# A nanobody against a basic, polar patch on a phage protein

Lysine and arginine pose a double problem for a binder: their tips are charged, but their stems are greasy. The site on this target, a phage protein from Eubacteriales (possibly a single domain of it), mixed such residues with polar loops and a phenylalanine on a helix. The binder was a nanobody, numbered here sequentially rather than by an antibody scheme.

Target: MADNCIVCGKSLSISQYSGDGKYKSCPSCSQNNGKEHVYYEYPEHFGTTQKRASAKRPEGPQSHCESCRFDRGTYPKETLCREINK

Starting nanobody: QVQLQESGGGLVQTGGSLRLSCKASGRSLSDFDMAWSRQAPGKQREFVASIYAEGGYTYYSGSVKGRFTVSRDNAKETVYLQMNDLKPEDSAVYYCAAVGEEEEGGIVTLTRYWGRGTQVTVSS

All structures and outcomes were computed, with a model's interface score standing in for any measurement of binding.

Initially, the nanobody's D33, F47, S50, Y52 and V99 surrounded target F70. Its D31 paired with target K51, D33 with R69, and both E101 and E103 with R52. Every substitution below was made in the nanobody, and each candidate was built on and compared with the running best.

## CDR1 and CDR3 around target R69 and F70

The first candidate, A35Y with V99D, was predicted to diminish binding sharply. A35 in CDR1 had only grazed target F70, while V99 in CDR3 had rested against R69 and F70. The candidate could not be placed reliably. Crowding by tyrosine or a charge beside the aromatic ring could have been responsible.

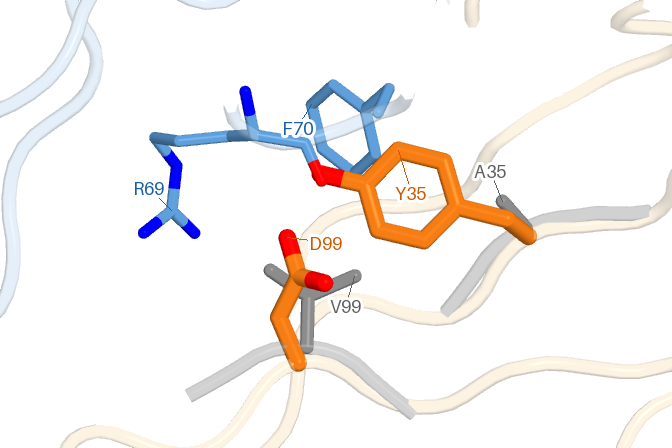
V99D and A35Y, laid onto the earlier pose near target R69 and F70, with old side chains gray, new ones orange and target residues blue. Throughout, dashed lines are the polar contacts of just the one model drawn; the description keeps to bonds found in a majority of the models.

Combining E101K, G106T and L110F in CDR3 was also computed to be highly unfavorable. E101 had formed a salt bridge with target R52, G106 had brushed I14, and L110 had lain against H64, C68 and R69. No dependable pose emerged. Reversing the charge near an arginine was an obvious suspect, though not tested alone.

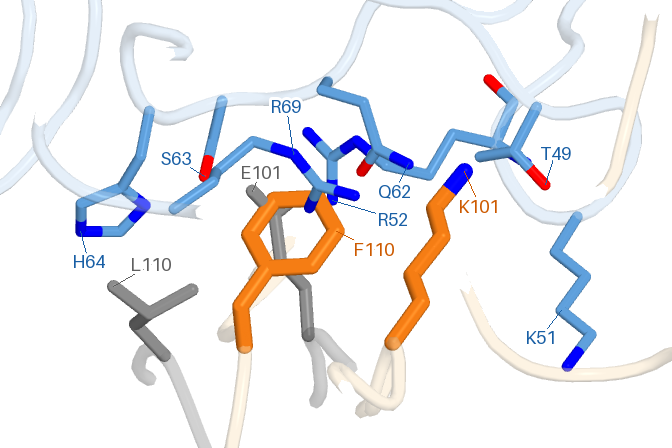
L110F and E101K, laid onto the earlier pose near target R52, H64 and R69.

L110G alone was expected to reduce affinity. Glycine kept none of leucine's packing against target H64, C68 and R69, and the nanobody's V108 also lost touch with S63 and H64. The leucine apparently both covered this surface and steadied the neighboring loop.

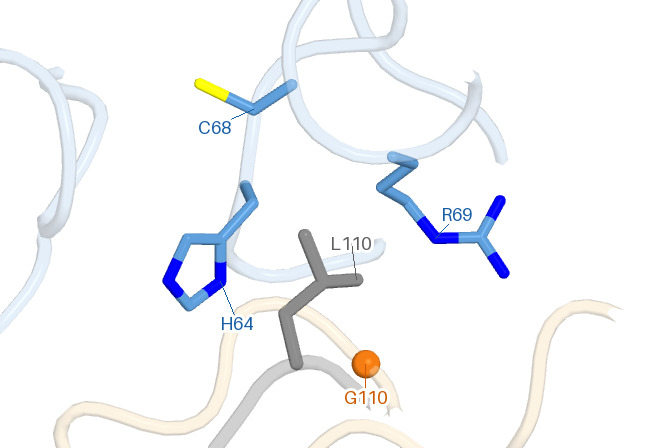
L110G beside target H64, C68 and R69.

## The edge at target T49, Q50 and K51

D31W in CDR1 left predicted binding essentially unchanged. Tryptophan retained the backbone hydrogen bond to target K51 and replaced the salt bridge with packing, so a ring against the lysine seemed a fair trade for charge pairing. D31 stayed.

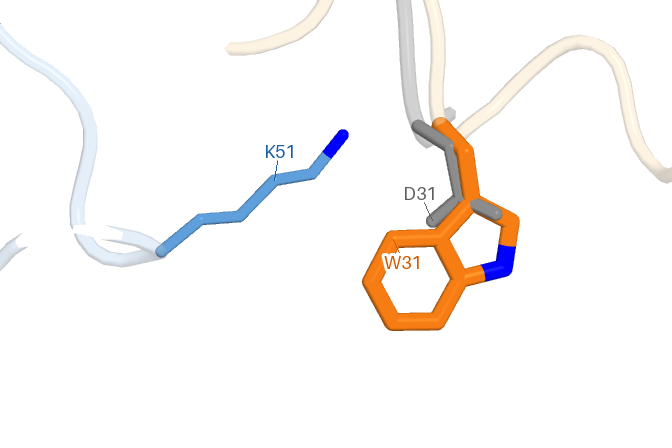
D31W beside target K51.

A candidate carrying D31Y, E54M and Y59H was inferior by the score. Y31 scarcely reached target K51. In CDR2, M54 still touched Q50 but lacked glutamate's hydrogen bonds to T49 and the Q50 backbone, while H59 leaned on R72 as tyrosine had. The lost polar contacts offered a likely explanation.

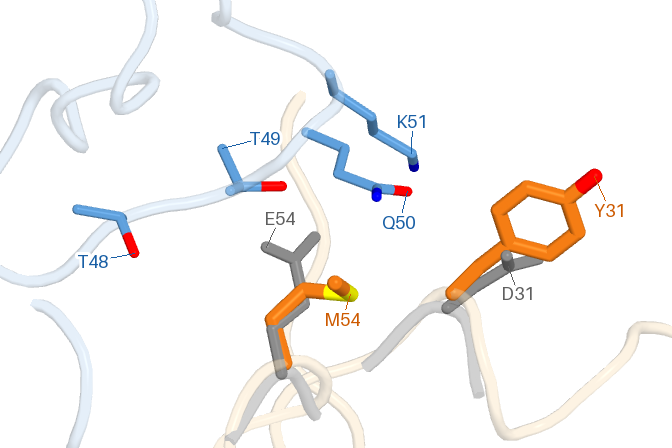
E54M and D31Y near target T49, Q50 and K51.

## CDR3 and CDR2 along the target helix

Together, V99I and R112H in CDR3 were predicted to boost binding, and both entered the running best. Isoleucine contacted target R69 and F70 as valine had. Histidine kept arginine's hydrogen bond to the R69 backbone, though not that to C68. Elsewhere, nanobody V108 gained packing on R52 and D31 lost its salt bridge. Extra nonpolar bulk or less positive charge near a basic surface may have helped.

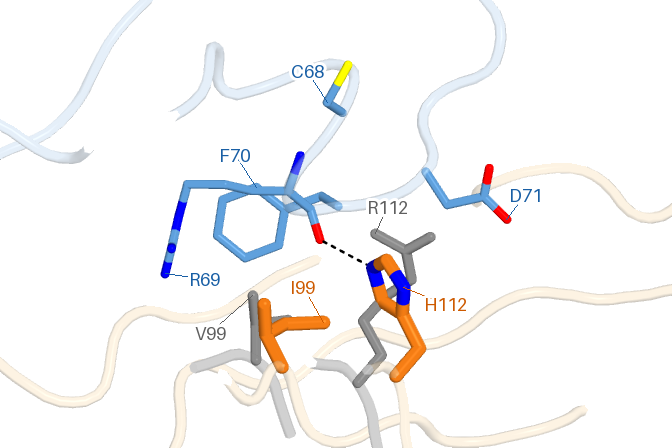
R112H and V99I near target C68, R69 and F70.

The follow-up I99L was computed to be unfavorable. Leucine touched target F70 but no longer R69, and a salt bridge between nanobody E101 and R69 disappeared. Since the two side chains are isomers, shape probably mattered: branching at the beta carbon, as in valine and isoleucine, may have suited this spot.

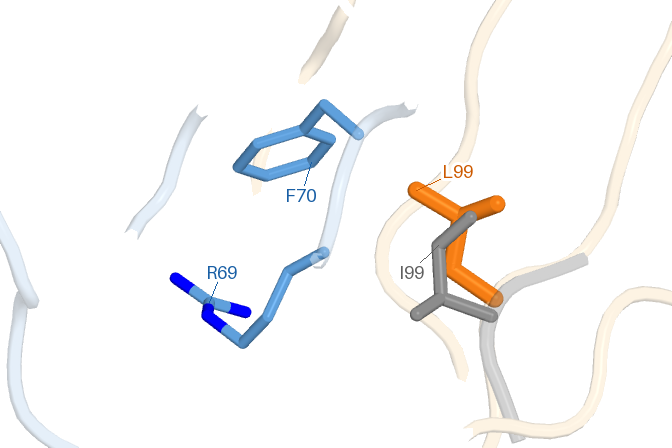
I99L beside target R69 and F70.

Y52D plus L110R was expected to reduce affinity severely. Y52 in CDR2 had packed against target G47 and F70 and hydrogen-bonded to E66, while L110 had covered H64, C68 and R69. The new arrangement was too uncertain to read, but either substitution risked repulsion, aspartate from E66 and arginine from R69.

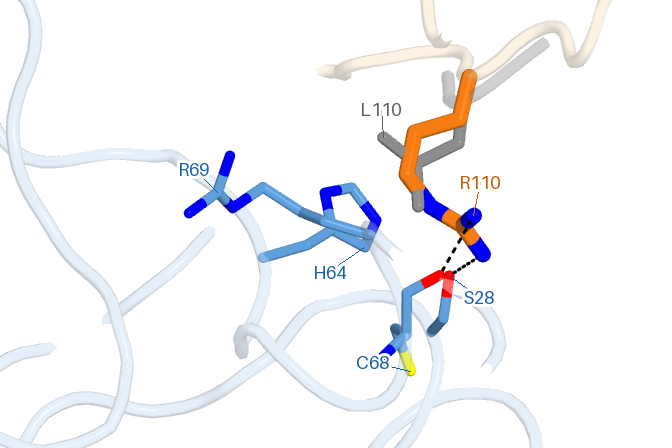
L110R near target H64, C68 and R69.

G100I in CDR3 was superior by the score and was carried forward. Neither glycine nor isoleucine made lasting contact with the target, so direct packing did not explain it. Neighboring E101 gained contact with target Q62 and a hydrogen bond to the S63 backbone. D31 recovered its K51 salt bridge but lost its backbone bond, and V108 left H64. Replacing flexible glycine may have settled the loop in a useful shape.

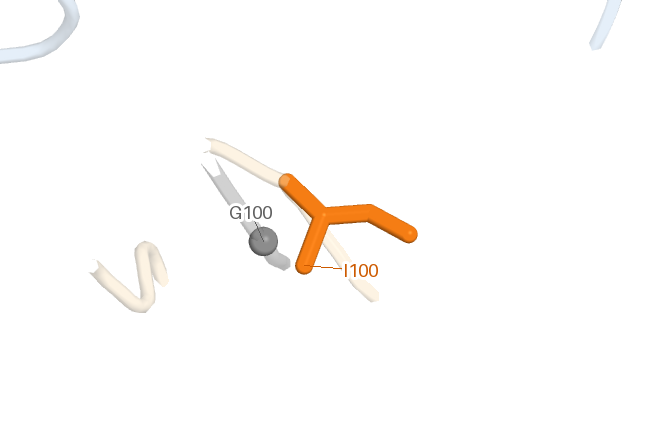
G100I, with no target residue close enough to be drawn.

## Target F70 and the R52, S63 and H64 surface

With D31E, S50F and I99E, predicted binding diminished greatly. D31 had paired with target K51, and both S50 in CDR2 and I99 had touched F70. The model found no convincing arrangement. The first change was conservative, whereas the others plausibly forced bulk and charge against F70.

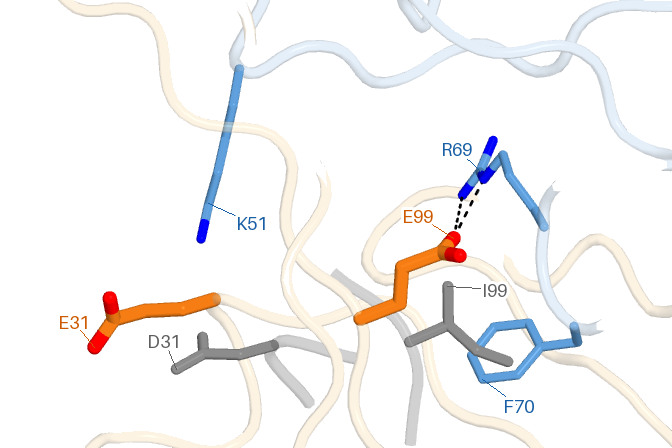
I99E and D31E near target K51, R69 and F70.

The pair Y52M and E101G was far inferior by the score, again without a trustworthy pose. Methionine could not reproduce tyrosine's ring against target F70 or its hydroxyl bond to E66. Glycine removed a side chain that had nestled among Q62, S63, H64 and R69, hydrogen-bonding to H64 and the nearby backbone. Either loss might have sufficed.

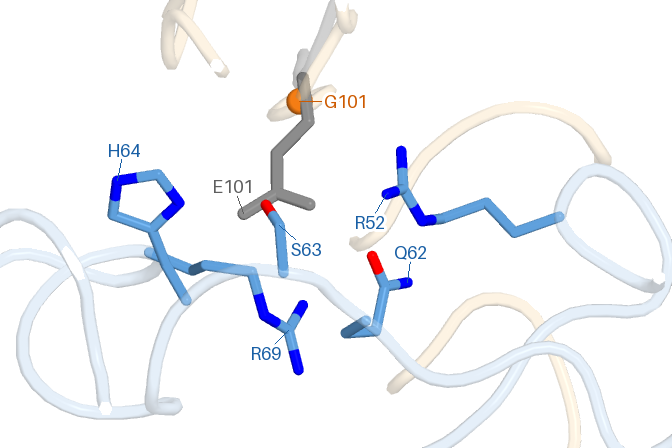
E101G near target R52, Q62, S63, H64 and R69.

E54Y, I99Q and V108D were jointly computed to be very unfavorable. Y54 kept only packing on target Q50, losing glutamate's hydrogen bonds, and Q99 put a polar amide against R69 and F70. D108, where valine had simply packed, gained a salt bridge to R52 and a hydrogen bond to S63, but nanobody E103 lost its own bridge to R52. The arginine seemed merely to have changed partners.

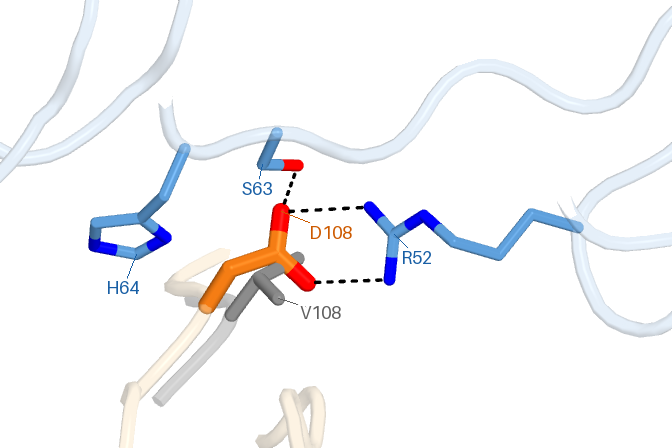
V108D near target R52, S63 and H64.

## The far end of CDR3 at target H64, C68 and R69

The candidate with L110I, T111V and H112W was expected to enhance affinity and became the running best. I110 preserved leucine's contacts with target H64, C68 and R69, and position 111 stayed off the target. W112 retained the hydrogen bond to the R69 backbone and added packing on that arginine. Nanobody D31 gained packing on K51, while I99 lost it on R69 and E101 on H64. A broad indole against arginine was an attractive explanation, though no candidate isolated it.

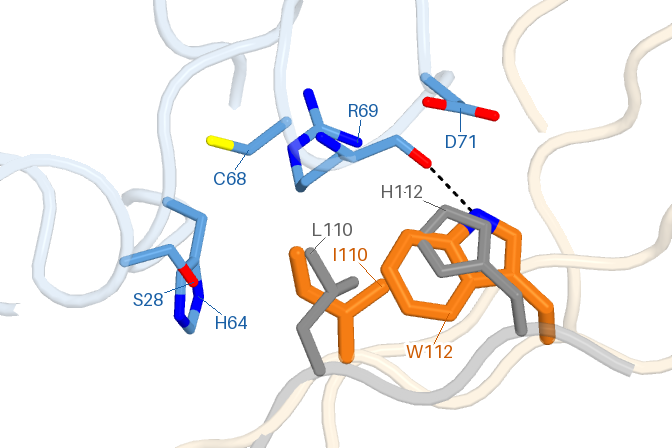
L110I and H112W near target H64, C68 and R69.

## The CDR contacts from target K51 to F70

D31Q, Y52P and E101Y were predicted to diminish binding drastically, and the complex could not be modelled with confidence. They removed the charges paired with target K51 and R52, along with the tyrosine touching E66 and F70. Proline may also have distorted CDR2.

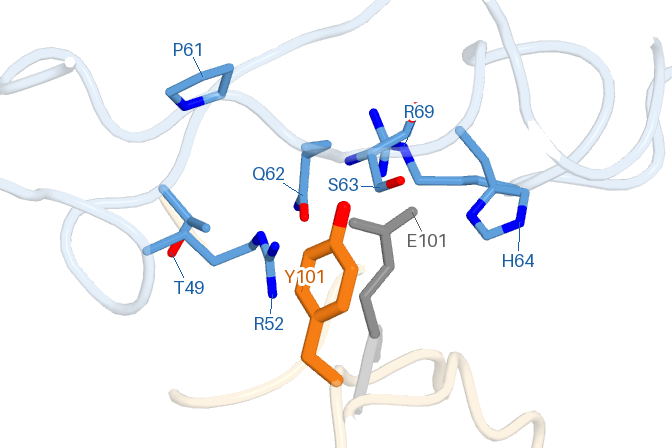
E101Y, laid onto the earlier pose near target R52, Q62, S63, H64 and R69.

Two prolines, V108P and I110P, proved much inferior by the score. P108 kept valine's packing on target R52 and S63 and added a backbone hydrogen bond to S63. P110 held H64 and R69 but lost C68, and nanobody E101 traded a hydrogen bond to H64 for one to S63. Such modest shifts hardly accounted for the drop; backbone strain was a possibility.

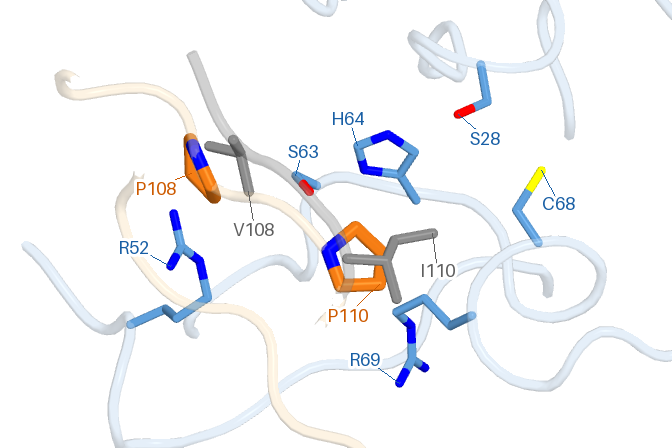
V108P and I110P near target R52, S63, H64, C68 and R69.

The set E54H, E101S and E103D was computed to be strongly unfavorable. H54 let go of target T49 and Q50. S101 replaced glutamate's network with a hydrogen bond to Q62, and D103 hardly reached R52, suggesting that length mattered as well as charge. Nanobody D31 also lost K51 and I107 lost I14, although V108 regained H64.

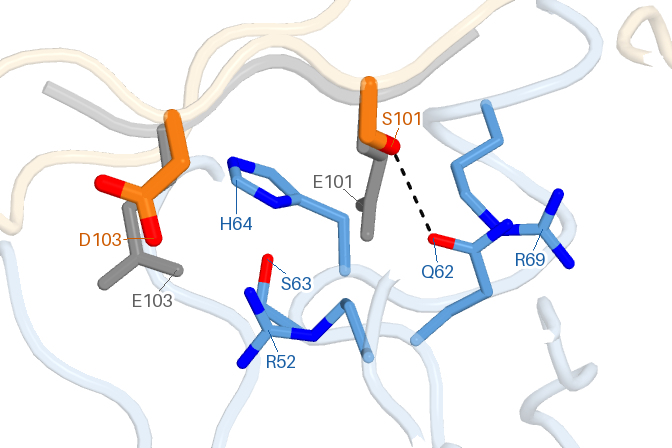
E101S and E103D near target R52, Q62, S63, H64 and R69.

## What the target asked of a binder

The best design overall carried V99I, G100I, L110I, T111V and R112W, all in CDR3. It was far superior to the start by the score, with a confidently predicted interface.

Final nanobody: QVQLQESGGGLVQTGGSLRLSCKASGRSLSDFDMAWSRQAPGKQREFVASIYAEGGYTYYSGSVKGRFTVSRDNAKETVYLQMNDLKPEDSAVYYCAAIIEEEEGGIVTIVWYWGRGTQVTVSS

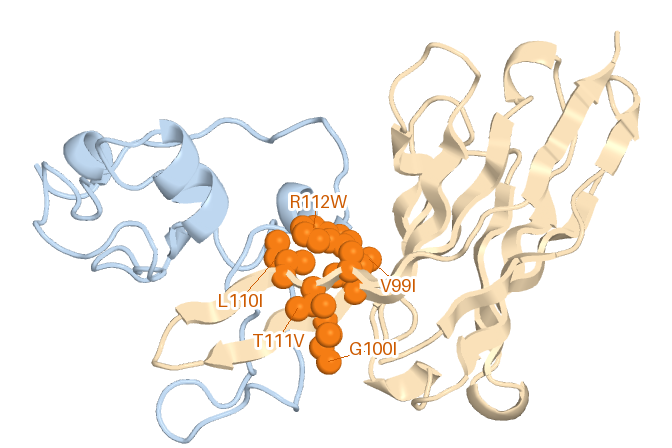
The final complex, with the target pale blue, the binder pale orange and side chains differing from the start as orange spheres.

The predictions favored a largely nonpolar enclosure for target F70, with the nanobody's F47, small S50, Y52 and beta-branched I99, while D33 paired with R69. Along target H64, C68 and R69, they favored leucine or isoleucine at binder position 110, with tryptophan at 112 as part of a group. Isoleucine at 100 outperformed glycine without touching the target.

The polar surface appeared to want glutamates at binder positions 54, 101 and 103, reaching target T49 and Q50, R52 and the stretch from Q62 to H64. Position 31 accepted either aspartate or tryptophan.

The clearest things to avoid, each tested alone, were glycine at 110 and leucine at 99. With less certainty, because they came in combinations, the predictions also disfavored polar residues at 99, large rings at 35 or 50, replacing Y52 or those glutamates, prolines at 108 and 110, and phenylalanine or arginine at 110.